Interviewer: The target is a dinitrogenase iron-molybdenum cofactor biosynthesis domain-containing protein from Sulfolobaceae: MRIVVTYDKEFNLKPLDEAEIIGLIDEEKKEVEQYENPGIGSKEMTMDAILSLNPDAIVVSKGFLCPGSYMMSYGRIKYIPTEFKTLNDVLNHLEELKKNMKEELEEDMYAEEHMHHRFY

The starting binder is an antibody Fv, numbered sequentially along each chain: VH: QVQLQQSGPRLVRPSQTLSLTCAISGDSISNQQYAWSWIRQSPSRGLEWLGRTNPLFFQENKYAVSVESRITVNPDTSRNQFTLQLNSVTPEDTALYYCARIENLPSSSGAADYWGQGTLVTVSS VL: QSALTQPASVSGSPGQSITISCTGTSSDIGGGGGVHWYQQHPDKAPKVLLYEVSKRPSGVSSRFSGSKSGNTASLTISGLQAEDQADYHCQSRITFSILVFGGGTKLTVL

Predicted starting complex, target first:
């Protein structure tokens, strides 16, 4: 299984637009392939780079995605929600995390906070 | 600050196992930002990377194809050190052996920023 | 395993500039594997001179500069000094975990 994680140079998990590194966990090879993020500063450009790696899933926390990056990936990859903050915590608990793999996320995982106030 | 101190025998007979130790001070072998390598140097081959630890869980160590059937690199977290074992040595394994710390970052890095003092190992009858 | 190609030796006079080449393939230098340079004086371990093609660690003179084009990296030493006489090694990476070194270049300052 090929699972994406996004993080900084200190190996802390980061939202797609803040991530310096796109990590690809390849379970068959027992490797974490590390790529510089060509889309840093943009969640959608980062998601475009992620999809080019043909992953099966992405590890995400609240605030990692935006509506655009979620829609780009929907139906193409699965989502693994996490409360973990570091790459090694994800790797240490990967089998547990995979049990919570989802085909779609609750709206609060990718919605912008101000969307509910837009029309008032 | 960071220092790598090598130890081990300097003379090994053919067909035996070469064993070296690298003790780390000023950093932890468990630091996920770094990997720990063995590199050797001979007049005929120059600097030759032999293998490295992987600092991330579930990753396997990586070894150079030329030695991968004979080499083991073992981290020892309790002693903050790592070892080289090279089996079935021949005179062509005579070299100056170094341990080194390697940055564990994406493709534009991977420099060896700290090196041990070197151990000249002679393989001879 | 693949080795990067360096000239075996180069020479120059004090005050001159010299360039040491390091040629790899599309799998290392040409493929985003990075380029690092080490200076090694006699009986000493190598020390990082340049990393990530052209970046200098603290304490390394601006007389040392680096560049890369395609599969070839270059180390340029300007204003040669006697203490620059040493061996120079280039290094890159094949894929994510496999390191590769050049054969080394002996610099003689005349």

Where do they meet?

Designer: Along the target's strand from K30 to E36, beside a loop bearing F11 and a helical stretch around N88. Heavy 56 to 60 in CDR-H2 provide much of the contact, joined by CDR-H1, CDR-H3, heavy K62 and light F96. All structures and binding outcomes here are computational estimates, with nothing measured.

Interviewer: The start is our first incumbent, the design to beat. What does heavy F58Y/Q59L do?

Designer: Computed binding goes down. Heavy F58 lies against target I25, K30, E31 and L91, while heavy Q59 hydrogen-bonds to the target's V32 backbone. The variant has no reliable placement, but leucine's side chain cannot make that bond, and tyrosine's hydroxyl may be awkward to bury.

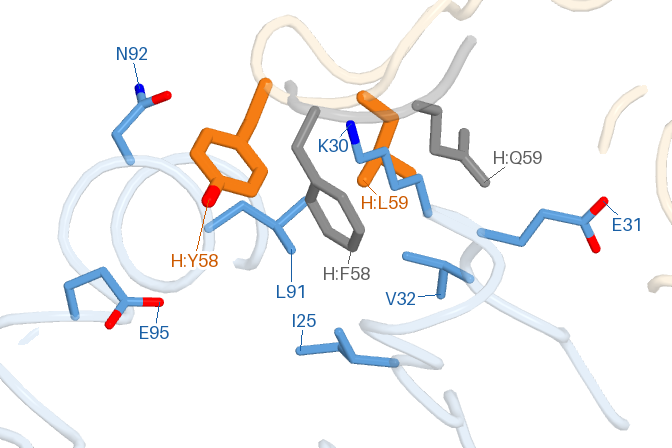
Heavy F58Y/Q59L, with old side chains gray, new ones orange, and target residues including I25, K30, V32 and L91 blue. Throughout, dashed lines are the polar contacts of just the one model drawn; the description keeps to bonds found in a majority of the models.

Interviewer: And heavy L105Y/S108H, in CDR-H3?

Designer: It sends computed binding far down. Heavy L105 touches target K9 and F11, whereas heavy S108 has no steady partner. The larger rings may crowd the loop, though their positions are uncertain.

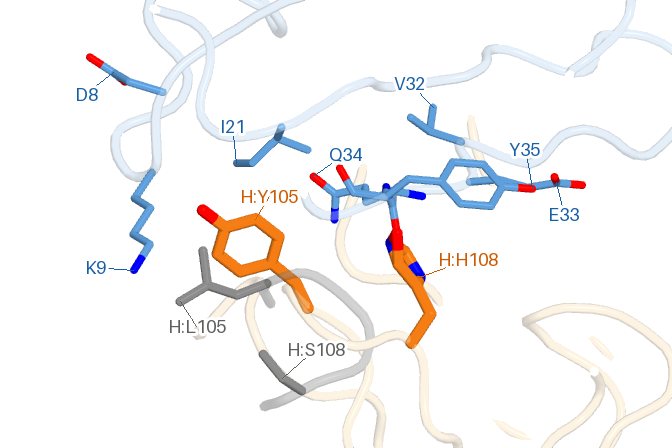
Heavy L105Y/S108H with target K9, I21 and Q34.

Interviewer: What about heavy F57Q/Q59L?

Designer: Computed binding drops steeply. Heavy F57 rests against target N88 and N92, and its backbone hydrogen-bonds to that N88. Losing both the ring and the amide of heavy Q59 plausibly loosens CDR-H2, but no dependable structure confirms this.

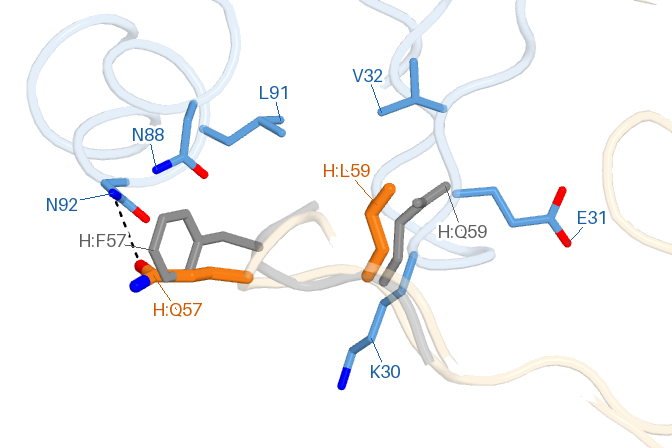
Heavy F57Q/Q59L with target V32, N88 and N92.

Interviewer: How does heavy Q33Y/F57L fare?

Designer: Computed binding falls. Heavy Q33 only grazes target K9 and E10, and tyrosine adds bulk there. Leucine keeps heavy 57 hydrophobic but lacks a flat ring. With the variant's placement unclear, either swap could be responsible.

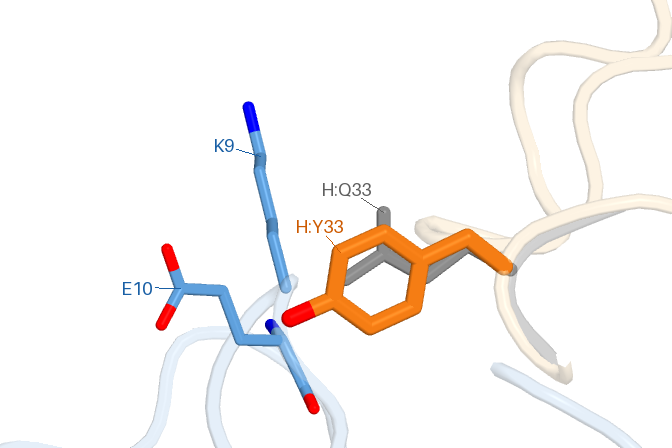
Heavy Q33Y laid onto the earlier pose, beside target K9 and E10.

Interviewer: And heavy E60Q/P106T?

Designer: There is a large fall in computed binding. Heavy E60 forms a salt bridge with target K30, and heavy P106 nestles among target I21, Q34, Y35 and E36. The swaps remove a charge and a ring that probably holds CDR-H3 in shape. The new contacts are unresolved.

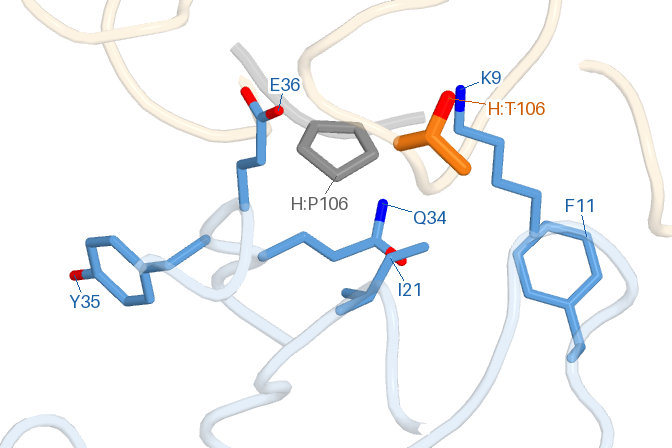
Heavy P106T with target I21, Q34, Y35 and E36.

Interviewer: What comes of heavy F57P/E60N/S108P?

Designer: Computed binding holds about level, so the incumbent stays. Heavy P57 meets target N88, L91 and N92, heavy N60 trades the salt bridge for a backbone hydrogen bond with target K30, and heavy P108 finds no steady partner. Light F96 loses target E33 and Y35, and heavy L56 loses target V32, so gains and losses may cancel.

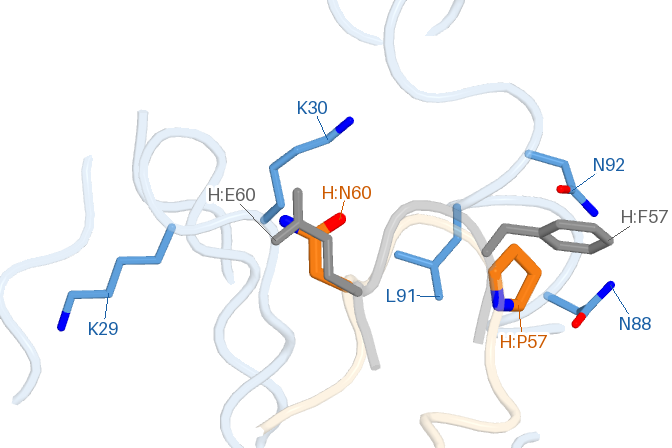
Heavy F57P/E60N with target K30, N88, L91 and N92.

Interviewer: What about heavy F58Y/L105I?

Designer: Computed binding goes sharply down. An added hydroxyl near target I25 and L91, or a relocated branch near target F11, may spoil a close fit. That is inference, since the variant cannot be placed with confidence.

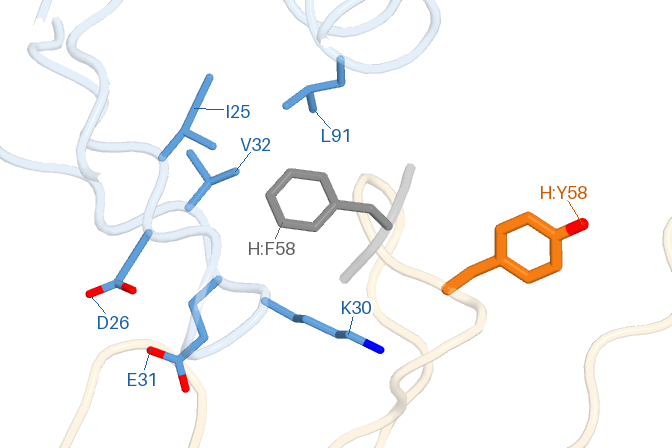
Heavy F58Y laid onto the earlier pose, with target I25, K30, E31 and L91.

Interviewer: And heavy Q32L/E60N with light T95D?

Designer: Computed binding goes up, making this the incumbent. Heavy Q32 touches target F11 and hydrogen-bonds to N88; leucine lies against both, perhaps suiting the aromatic ring better. Heavy N60 bonds to the target's K30 backbone in place of the salt bridge, and light 95 has no steady contact either way. Nearby, heavy N54 gains a hydrogen bond to target E31, while heavy F57 loses its bond to target N88 and heavy F58 leaves target I25. No swap can take sole credit.

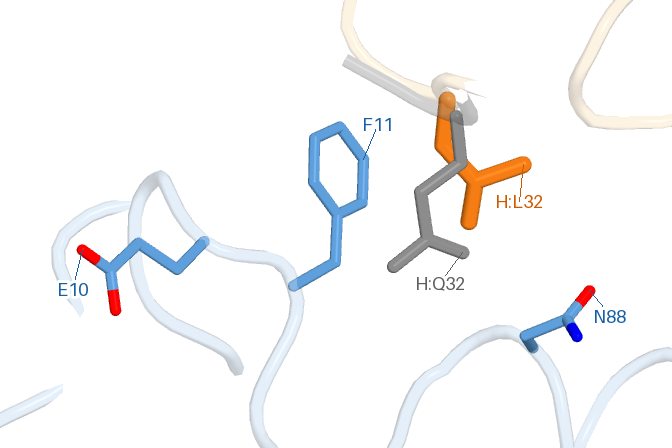
Heavy Q32L with target E10, F11 and N88.

Interviewer: From there, what does heavy Q33K/E103D do?

Designer: It raises computed binding, and both swaps carry forward. Heavy Q33 hydrogen-bonds to the target's K9 backbone; lysine instead forms a salt bridge with target E10 while still touching F11. A long, positively tipped chain plausibly suits that acidic and aromatic pair. Heavy 103 has no steady target contact before or after, but could contribute indirectly.

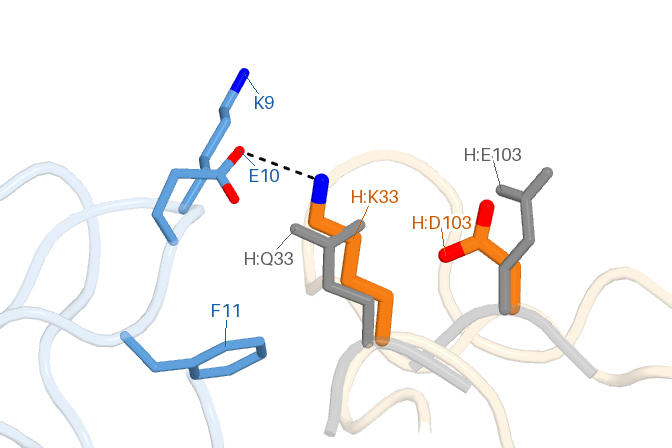
Heavy Q33K/E103D with target K9, E10 and F11.

Interviewer: How about heavy N104F/S107M?

Designer: Computed binding plunges. The backbone of heavy N104 hydrogen-bonds to target Q34, and heavy S107 touches target E36. Bulkier hydrophobic side chains might push the loop off this strand, although no clear arrangement emerges.

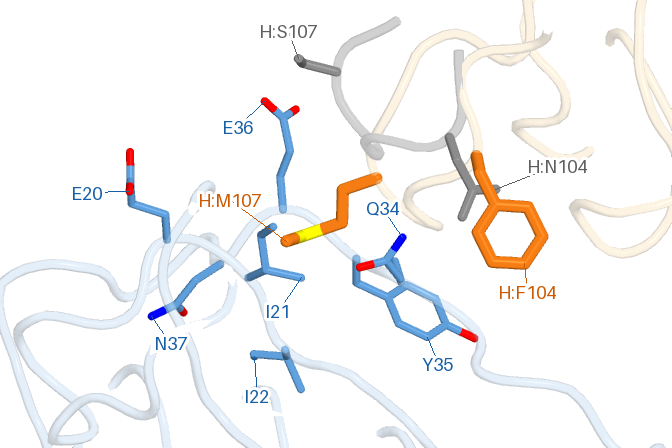
Heavy N104F/S107M laid onto the earlier pose, with target I21, Q34 and E36.

Interviewer: And heavy F57Q with light S97R?

Designer: That takes computed binding far down. In this incumbent heavy F57 sits against target K30 and E31, and light S97 just brushes that glutamate. Arginine could in principle pair with it, but no trustworthy pose supports that. Both variants containing heavy F57Q fare badly, though neither isolates it.

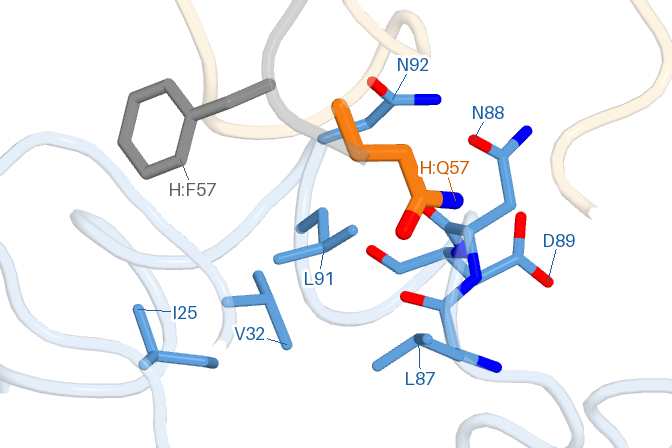
Heavy F57Q laid onto the earlier pose, with target V32, N88, L91 and N92.

Interviewer: What happens with heavy N54H/F57P?

Designer: Computed binding is essentially unchanged, and the incumbent remains. As proline, heavy 57 moves from target K30 and E31 to N88, L91 and N92, while heavy F58 gains target I25, D26 and E27. Possibly offsetting this, heavy 54 loses its hydrogen bond to target E31, and heavy N60 loses its bonds to the target backbone.

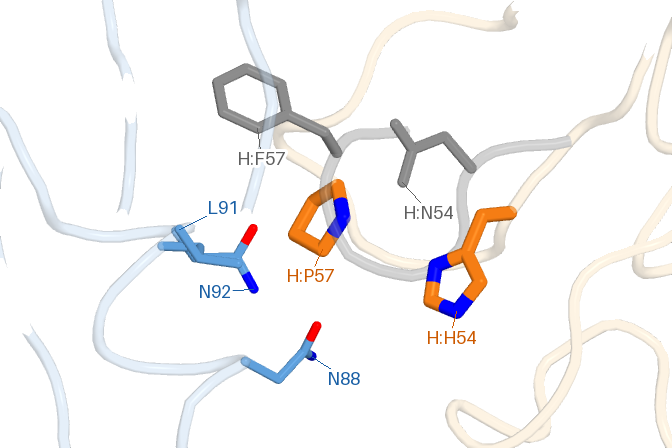
Heavy N54H/F57P with target N88, L91 and N92, the old binder laid onto the new pose.

Interviewer: And heavy A35L/I102V?

Designer: Computed binding declines. Neither position steadily touches the target, before or after. Heavy N54 loses target E31 and heavy L56 loses target Q34, while light S97 gains a hydrogen bond to target E31. The cause may be altered packing within the antibody; direct contacts don't explain it.

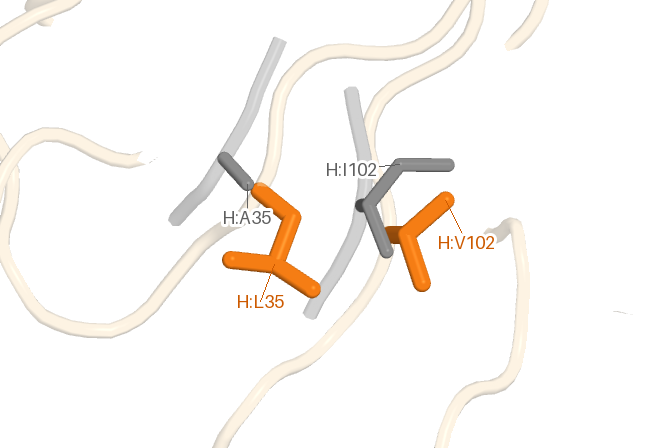
Heavy A35L/I102V, with no target residue near enough to draw.

Interviewer: What does heavy F57P/S108A do?

Designer: Up goes computed binding, and this becomes the incumbent. The pose shifts, with heavy 57 again leaving the strand for target N88, L91 and N92, and heavy F58 gaining target I25, D26 and E27. Proline may fix a turn that seats the neighbouring ring well. Yet heavy N54's bond to target E31 is lost here too, and the other proline variants only break even, so heavy A108 may matter despite having no steady contact.

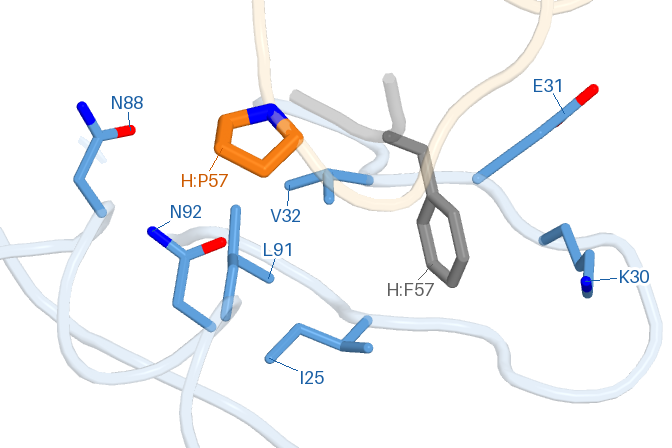
Heavy F57P with target K30, E31, N88, L91 and N92.

Interviewer: And heavy L32Q/P57I with light F96P?

Designer: Computed binding goes down a long way. The swaps alter heavy L32 against target F11, heavy P57 against the helix, and light F96 against target E33 and Y35. The resulting complex is too uncertain to apportion blame.

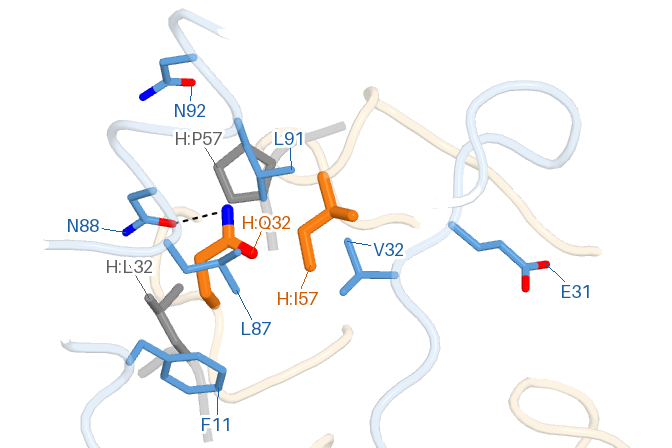
Heavy L32Q/P57I with target F11, N88, L91 and N92.

Interviewer: Which design comes out best?

Designer: The one carrying heavy Q32L/Q33K/F57P/E60N/E103D/S108A and light T95D. Its computed binding is far above the start's, and its interface is confidently predicted. Its sequence is: VH: QVQLQQSGPRLVRPSQTLSLTCAISGDSISNLKYAWSWIRQSPSRGLEWLGRTNPLPFQNNKYAVSVESRITVNPDTSRNQFTLQLNSVTPEDTALYYCARIDNLPSASGAADYWGQGTLVTVSS VL: QSALTQPASVSGSPGQSITISCTGTSSDIGGGGGVHWYQQHPDKAPKVLLYEVSKRPSGVSSRFSGSKSGNTASLTISGLQAEDQADYHCQSRIDFSILVFGGGTKLTVL

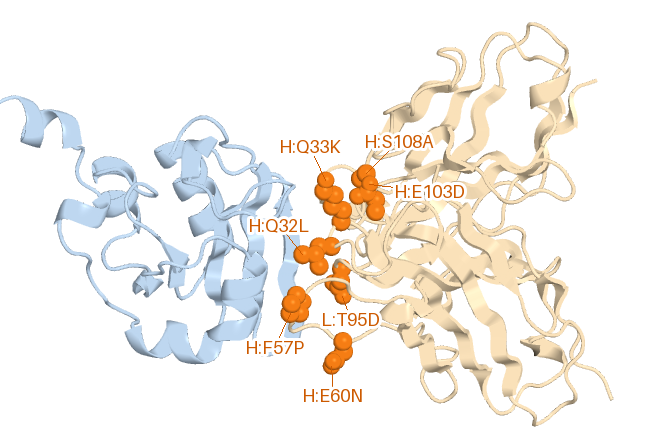
The whole final complex, target pale blue and binder pale orange, with side chains that differ from the start as orange spheres.

Interviewer: So what does this target want from a binder?

Designer: The predictions favor leucines at heavy 32, 56 and 105 around target F11, with lysine at heavy 33 reaching target E10. They favor proline at heavy 57 against the helix and phenylalanine at heavy 58 beside target I25. Along the strand, they retain heavy K62's salt bridge to target E31, heavy Q59's hydrogen bond to target V32 and heavy N104's backbone bond to target Q34, with the rings of heavy P106 and light F96 against target Y35.

They disfavor variants with glutamine, leucine or isoleucine at heavy 57, tyrosine at heavy 58, leucine at heavy 59, or swaps within heavy 104 to 107. Every swap comes in company, so these preferences are surest as combinations.